A largely helical protein surface that mixes charged, polar and nonpolar side chains poses a chemical problem: a binder must cover the nonpolar parts while compensating the polar groups for the water they lose. Here such a site on 5-carboxymethyl-2-hydroxymuconate isomerase from Alphaproteobacteria was approached with an antibody Fv. All structures were predicted, and all outcomes were computed from their interfaces rather than measured.

Target sequence: MPHITIEFSKNLDKSLDMQKILQICLTTTKTNGLLDMSIVEARASQVDYGLTIEGEATFLHVKIALFPGRDAVKLATLSKAIHEELAAYANQEMNQTASISTQIVEMDPKFCFHS

Starting Fv: VH: EVQLQQSGAELVRPGALVKLSCKASGFSSSYNIMHWVKQRPEQGLELIGWIFLDDGEAIYDPKFQDKASITADTSSNTAYLQLSSLTSEDTAVYYCARPGHGFQVYWGQGTTLTVSS VL: DIKMTQSPSSMSASLGESVTITCKASRDIKGWLSWYQQKPWKSPKTLIYYASQLIDGVPSRFSGSGSGQDYSLTISSLESDDTATYYCLQELSLIGTFGSGTKLELK

Backbone model:
């Protein structure tokens, strides 16, 4: 029941193809081999407001939420692989710099339900 | 910079056991798996299974579970394919393959195994 | 247990023509299909992943399409260097399945 969720700043909507971003996330996860792809979901949502000390934020942040118990090195490898593939795509498609980050989040199975 | 170097050709008798090797160099930590693929003469490709190079957990196609044993030496970045109870049907070229950046797949040069009496 | 039916098994074509190779899966594989090229005496090489996504460095005259159970590889403007065997690979399963291959020969 892993969830890949993406938040991205609205100024990326015209610069990056979000369907391609989702495909890269899923393909990287499949290629990594750690997760059963039959239960992986990915989705992206636009964030209307973002600010840094230098002005309007330009960012894409990926959370991979999954249950605990997997090896920390394998989780780090997955997070790193997704970051590397997304950063390469963004570099090919954009003349400006975007903040790209990925994060593993472990969910408490006592409070998670699925149907 | 990425390289997969496979062990040399093998000529073996039916019923024997053989262990093939594939050494990886130049890979990043982004993907850490190795596939083994069989190709019989003038025939297609068959995926045997794959292994996590970091802890040696292997996954097999059911067709090969009683034929193949995939192992790894994480300290040397080397994967092994052991084939047992060899028959003429095991005569093939065996490839190792590993994914890399941009979803490229890197292949070894192949190891020819000939099973002949 | 996903079977891949690849056709044709072999074909001949002239320089500059376009050809299409097909793979049919026994189940919906949801776009999890790759295309490989194997030149004589060489290891395979990835052309396309996720049905239609071109690997960097592969010429744009190679294109993939399809969804569900039905997929195709089209090679336009054939060059002599395209003489090879082409394979599809379904990747929906934990262990993927190759198609039987298509030998392409330039006249």
């Amino acid at each position: 029941m892993p969830h890949i969720t993406i938040e991205f700043s609205k100024n990326l909507d015209k610069s990056l193809d979000m369907q391609k971003i989702l495909q890269i996330c899923l393909t990287t996860t499949k290629t990594n081999g750690l997760l059963d792809m039959s239960i992986v979901e990915a989705r992206a949502s636009q964030v209307d407001y973002g600010l840094t000390i230098e002005g309007e934020a330009t960012f894409l942040h990926v959370k991979i939420a999954l249950f605990p118990g997997r090896d920390a090195v394998k989780l780090a490898t997955l997070s790193k692989a997704i970051h590397e593939e997304l950063a390469a795509y963004a570099n090919q498609e954009m003349n400006q710099t975007a903040s790209i980050s990925t994060q593993i989040v472990e969910m408490d199975p006592k409070f998670c339900f699925h149907s | 910079e990425v390289q997969l170097q496979q062990s040399g050709a093998e000529l073996v008798r039916p019923g024997a056991l053989v262990k093939l090797s594939c050494k990886a160099s130049g890979f990043s930590s982004s993907y850490n798996i190795m596939h083994w693929v069989k190709q019989r003469p003038e025939q297609g490709l068959e995926l045997i299974g794959w292994i996590f190079l970091d802890d040696g957990e292997a996954i097999y196609d059911p067709k090969f579970q009683d034929k193949a044993s995939i192992t790894a030496d994480t300290s040397s970045n080397t994967a092994y394919l052991q084939l047992s109870s060899l028959t003429s049907e095991d005569t093939a070229v065996y490839y190792c393959a590993r994914p890399g950046h941009g979803f490229q797949v890197y292949w070894g040069q192949g190891t020819t195994l000939t099973v002949s009496s | 247990d996903i079977k891949m039916t690849q056709s044709p098994s072999s074909m001949s074509a002239s320089l500059g023509e376009s050809v299409t190779i097909t793979c049919k899966a026994s189940r919906d594989i949801k776009g999890w299909l790759s295309w490989y090229q194997q030149k004589p005496w060489k290891s395979p090489k990835t052309l396309i992943y996720y049905a239609s996504q071109l690997i960097d460095g592969v010429p744009s005259r190679f294109s993939g399409s399809g969804s569900g159970q039905d997929y195709s590889l089209t090679i336009s403007s054939l060059e002599s260097d395209d003489t090879a065997t082409y394979y599809c690979l379904q990747e929906l399963s934990l262990i993927g399945t190759f198609g039987s291959g298509t030998k392409l020969e330039l006249k």

Residues were numbered sequentially along each chain, not by an antibody convention. Each trial was built on and compared with the template, the best design up to that point.

## Trial 1: heavy D55H

Heavy D55, in CDR-H2, formed a salt bridge with target K74. Its replacement by histidine was likely a large setback. The variant could not be placed reliably on the target, so its contacts offered no explanation, although a mostly neutral histidine would be a poor partner for lysine.

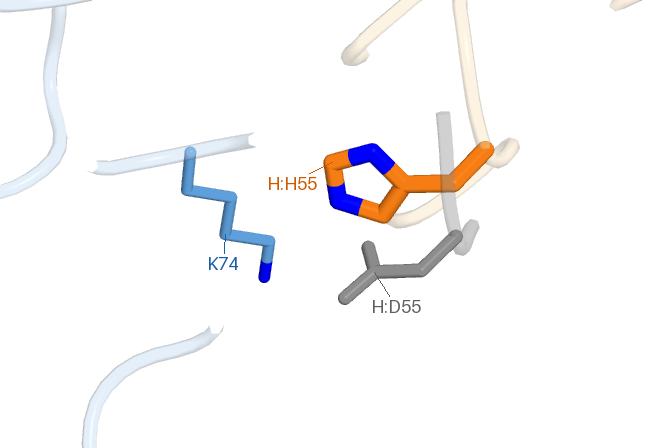
Heavy D55H and target K74, with the old side chain in gray, the new one in orange and the target in blue. Throughout, dashed lines are the polar contacts of just the one model drawn; the text goes by what most predictions agree on, which may be fewer bonds.

## Trial 2: heavy S28W/Y31H

In CDR-H1, heavy S28 had no consistent contact, whereas heavy Y31 packed against target T28, T31, N32 and A81 and hydrogen-bonded to E85. Once both substitutions were made, the predicted interaction was undermined. Heavy W28 reached target E84, but heavy H31 only grazed E85. The lost tyrosine contacts were a plausible cause, though the two effects were not separated.

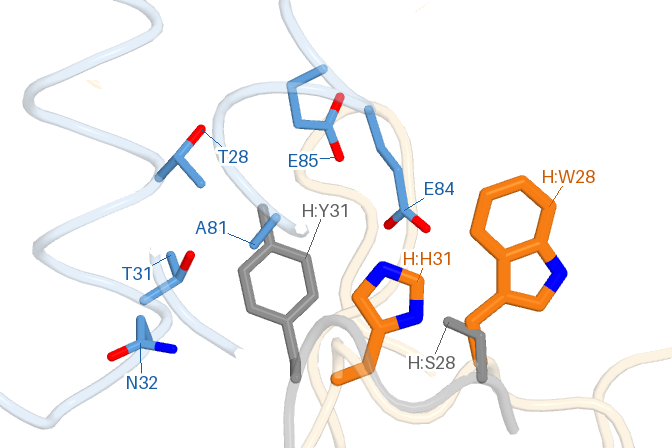
Heavy S28W/Y31H with target T28, T31, N32, A81, E84 and E85.

## Trial 3: light L94E

Light L94, in CDR-L3, lay at the edge of contact with target K30. With glutamate in its place, predicted affinity held steady, and the template was retained. Light E94 made no lasting contact, suggesting that an acid merely near a lysine gained nothing.

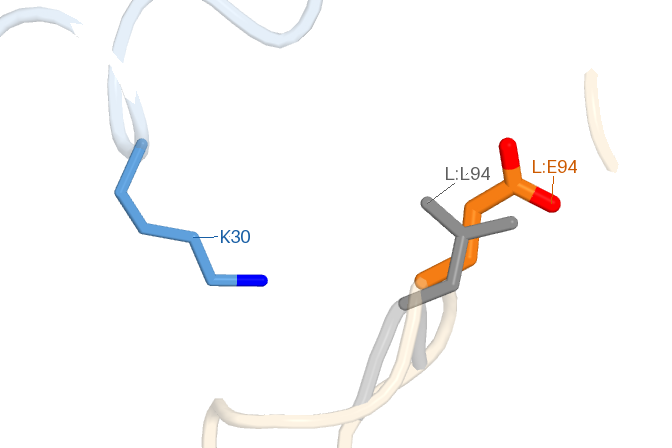
Light L94E with target K30.

## Trial 4: heavy F103H

Heavy F103, in CDR-H3, rested against target I24, T27, T28 and E85. Histidine here was likely a setback. Heavy H103 packed against and hydrogen-bonded to target T27 alone, and heavy Y31 lost much of its packing. Despite new contacts from heavy D54 and light Y50, the smaller, more polar ring apparently covered this patch less well.

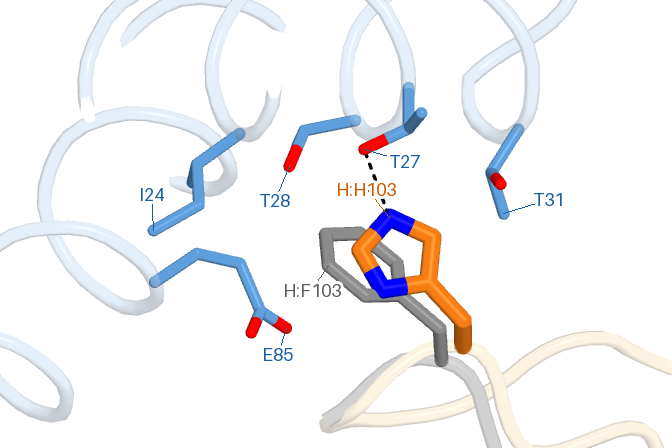
Heavy F103H with target I24, T27, T28, T31 and E85.

## Trial 5: heavy Y31F and light Y49I

Heavy Y31 hydrogen-bonded to target E85 amid its packing contacts, while light Y49, a framework residue, hydrogen-bonded to target K20 and leaned on T27. Once both tyrosines were replaced, the modelled interaction was severely undermined. Heavy F31 touched only target E85, and light I49 only T27. Light Q53 also lost its hydrogen bond to target K20. Either substitution, or both, could have been responsible.

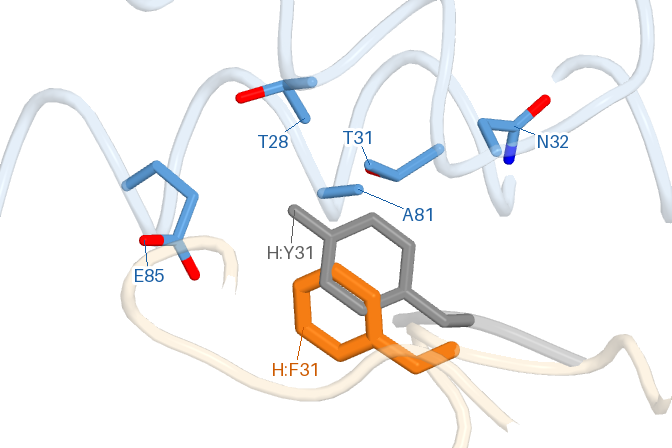
Heavy Y31F with target T28, T31, N32, A81 and E85.

## Trial 6: heavy S30R

Heavy S30, in CDR-H1, packed against target A81 and hydrogen-bonded to E84. With arginine there, predicted affinity fell. Heavy R30 stayed against target A81 and formed salt bridges with E84 and E85, so the contacts did not explain the decline. The cost of ordering and desolvating a long, charged side chain may have outweighed them.

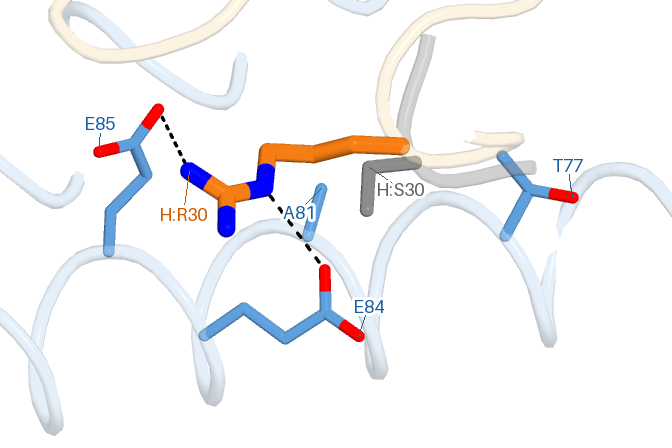
Heavy S30R with target T77, A81, E84 and E85.

## Trial 7: heavy Q104R and light G96D

Neither heavy Q104, in CDR-H3, nor light G96, in CDR-L3, engaged the target consistently. The paired substitution was likely an improvement, and the variant became the template. Light D96 formed a salt bridge with target K30, while heavy R104 remained out of contact. Light E91 and L92 also gained packing against target K30 and S38, respectively, and heavy D54 against target V73. The salt bridge was an attractive explanation, but neither substitution was tested alone.

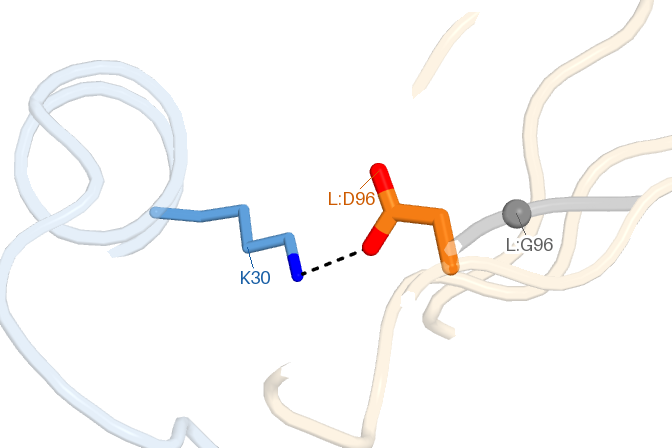
Light G96D with target K30.

## Trial 8: heavy S29N and light L92D

Heavy S29, in CDR-H1, only brushed target E84, and light L92, in CDR-L3, packed against target S38. Once both were changed, the predicted interaction was weakened. Heavy N29 lay marginally against target T77 and K80, and light D92 gave up target S38 for a faint contact with K30. Heavy S30 also lost its packing on target K80 and its backbone hydrogen bond to E84. Disturbance of either loop may have contributed.

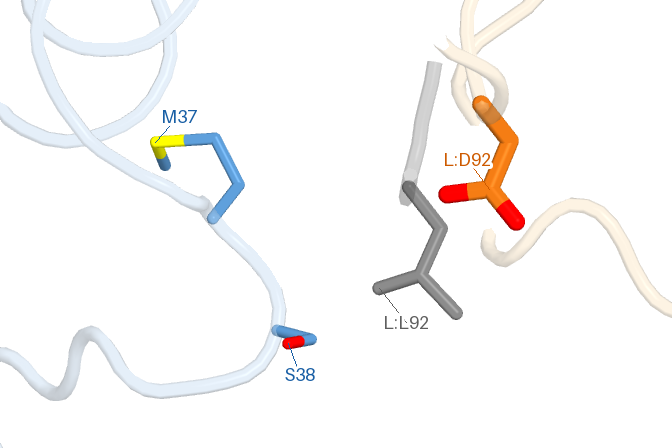
Light L92D with target M37 and S38.

## Trial 9: heavy Y31R

In this template, heavy Y31 packed against target T28, T31, N32, A81 and E85 and still hydrogen-bonded to E85. Arginine was introduced, and computed affinity fell. Heavy R31 formed salt bridges with target E84 and E85 but left T28, T31 and N32. As at heavy position 30, charge pairing did not suffice, here probably because it displaced the broad packing of the ring.

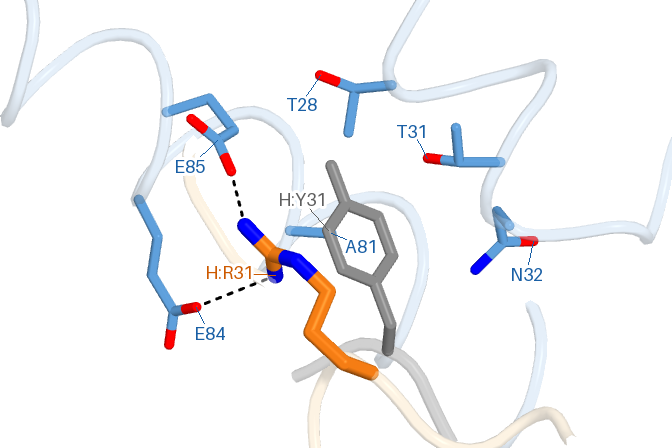
Heavy Y31R with target T28, T31, N32, A81, E84 and E85.

## Trial 10: heavy Y31F

This substitution, now made alone, removed only the hydroxyl of heavy Y31, its hydrogen-bonding link to target E85. It was likely a setback. Heavy F31 retained only glancing contact with target E84 and E85, and heavy S30 lost its backbone hydrogen bond to E84. The hydroxyl therefore appeared to hold the ring in its packed position.

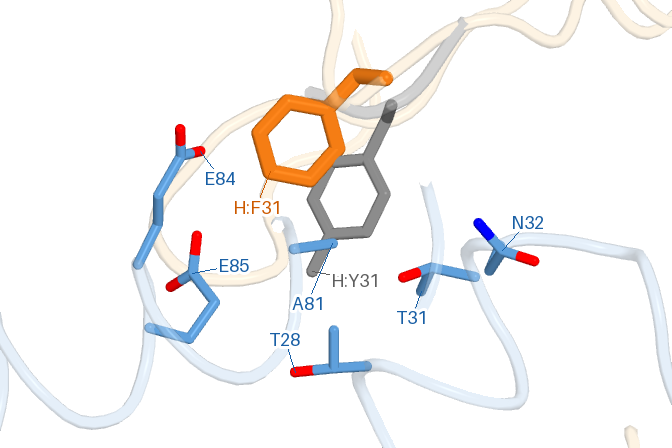
Heavy Y31F with target T28, T31, N32, A81, E84 and E85.

## Trial 11: light W32F

Light W32, in CDR-L1, lay against target L26, T27, K30 and M37. Once it was replaced by phenylalanine, the predicted interaction was strengthened, and the substitution was carried forward. Light F32 kept only the nonpolar target residues L26 and M37, while light L92 gained packing against M37. The smaller ring may have let CDR-L3 settle closer, although the contacts alone did not establish this.

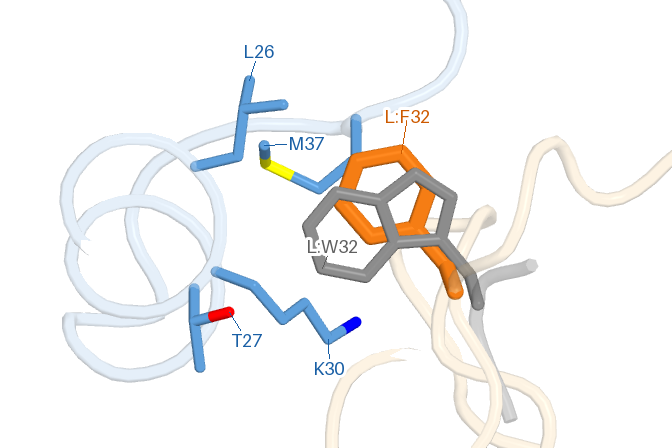
Light W32F with target L26, T27, K30 and M37.

## Trial 12: light Y49W

Light Y49 hydrogen-bonded to target K20 and packed against T27. With tryptophan at this framework position, predicted affinity rose, and the variant became the template. Light W49 spread over target Q23, I24 and T27, and light L94 gained a backbone hydrogen bond to target K30. Wider coverage of the helix apparently outweighed the loss of the hydrogen bonds from light Y49 and Q53 to target K20.

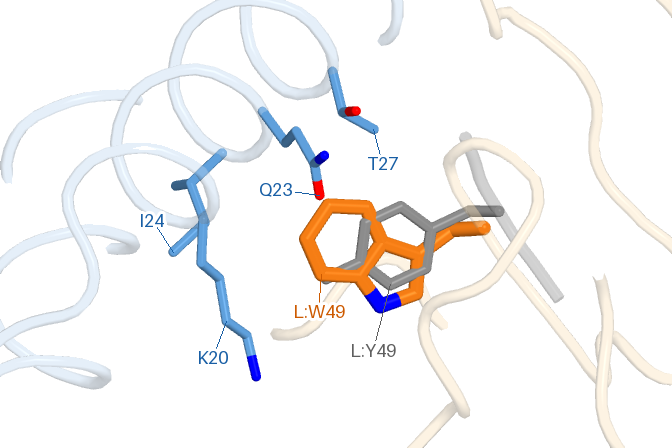
Light Y49W with target K20, Q23, I24 and T27.

## Trial 13: heavy Y31N and light W49F

Heavy Y31 spanned target T28, T31, N32, A81 and E85, and light W49 covered target Q23, I24 and T27. Replacing both was likely a major setback. Heavy N31 hydrogen-bonded to target T31, N32 and the backbone of T28, but no longer reached A81 or E85. Light F49 kept only target T27, and heavy W50 lost contact with target G33. The new hydrogen bonds seemed not to repay the combined loss of packing.

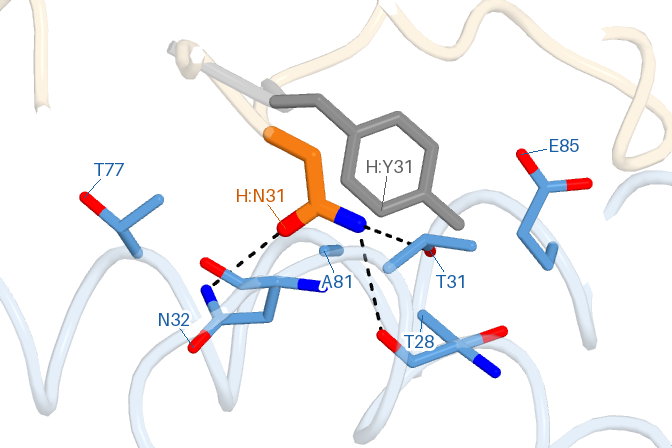
Heavy Y31N with target T28, T31, N32, T77, A81 and E85.

## Trial 14: light F32W/W49M

Light F32 packed against target L26 and M37, and light W49 against target Q23, I24 and T27. Once both substitutions were made, the modelled interaction was greatly undermined. Light W32 regained its earlier contacts, while light M49, like isoleucine and phenylalanine before it, reached only target T27. Both changes removed residues that had been favored individually, so both probably contributed.

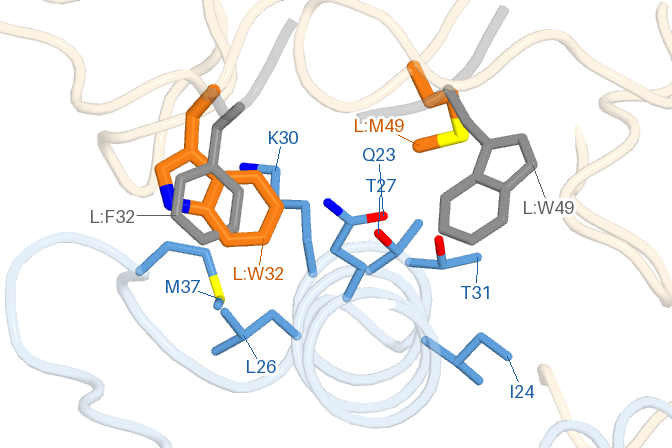
Light F32W/W49M with target Q23, I24, L26, T27, K30, T31 and M37.

## Trial 15: light S93N

Light S93, in CDR-L3, hydrogen-bonded to target K30 through its backbone. With asparagine there, predicted affinity held steady, and the template was unchanged. Light N93 kept the bond, as expected of a contact that did not use the side chain. The hydrogen bonds from light L94 to target K30 and from heavy W50 to target G33 were lost without evident net cost.

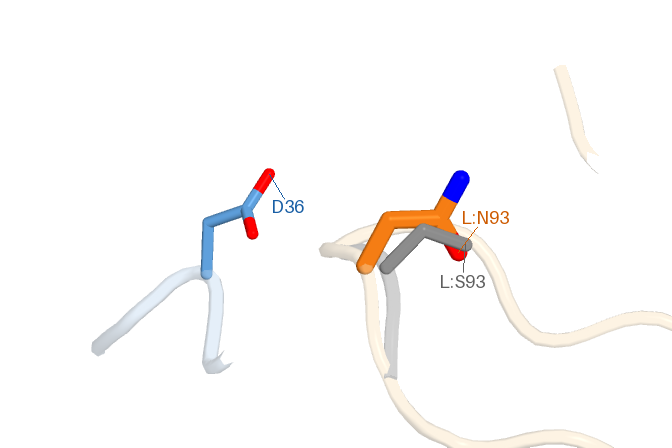
Light S93N with target D36.

## Trial 16: heavy S29R/D55W

Heavy S29 made marginal contact with target E84, while heavy D55 formed its salt bridge with target K74 close to the like-charged D71. The double substitution was likely a large setback. Heavy R29 found no stable partner, heavy W55 merely packed against target K74, and heavy S30 and Y31 lost contacts. Loss of the salt bridge was a plausible cause, consistent with trial 1, but an effect of heavy S29R could not be excluded.

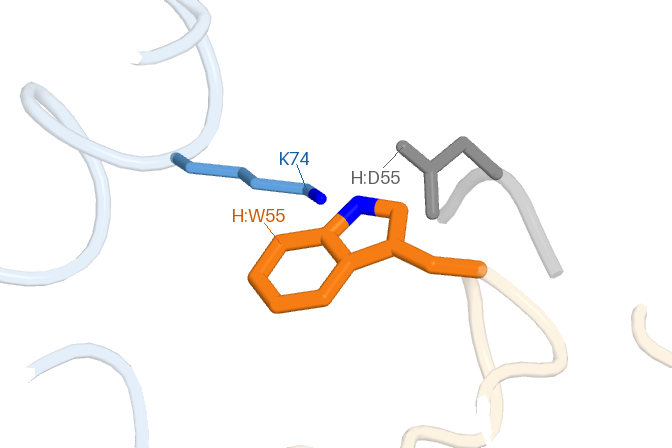
Heavy S29R/D55W is represented by heavy D55W, shown with target K74.

## Final design and preferences of the site

The best design was that of trial 12, carrying heavy Q104R and light W32F/Y49W/G96D. It was predicted to bind far better than the starting Fv, with a confidently modelled interface.

Final Fv: VH: EVQLQQSGAELVRPGALVKLSCKASGFSSSYNIMHWVKQRPEQGLELIGWIFLDDGEAIYDPKFQDKASITADTSSNTAYLQLSSLTSEDTAVYYCARPGHGFRVYWGQGTTLTVSS VL: DIKMTQSPSSMSASLGESVTITCKASRDIKGFLSWYQQKPWKSPKTLIWYASQLIDGVPSRFSGSGSGQDYSLTISSLESDDTATYYCLQELSLIDTFGSGTKLELK

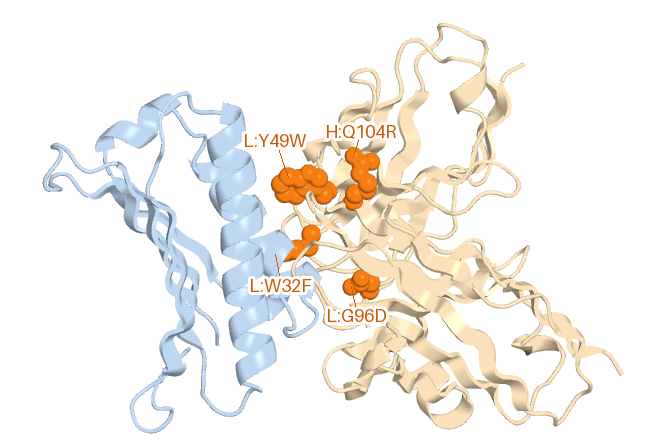
The final complex, with the target in pale blue, the binder in pale orange and the side chains that differ from the start as orange spheres.

The predictions favored aromatic side chains matched to each patch: tyrosine at heavy 31 for packing and a hydrogen bond to target E85, phenylalanine at heavy 103 over target I24, T27 and T28, tryptophan at light 49 across target Q23, I24 and T27, and phenylalanine rather than tryptophan at light 32 against target L26 and M37.

They also favored well-placed acids opposite two target lysines. Heavy D55, alongside heavy D54 and E57, paired with target K74. Light D96, introduced together with heavy R104, paired with target K30, which the CDR-L3 backbone also held. Serine was preferred to arginine at heavy 30, while the substitutions tried at light 93 and 94 made little difference.

The predictions argued against removing the acid at heavy 55, trading the rings at heavy 31 and 103 for smaller or more polar groups, or placing arginine at heavy 30 or 31, even though it formed salt bridges with target E84 and E85.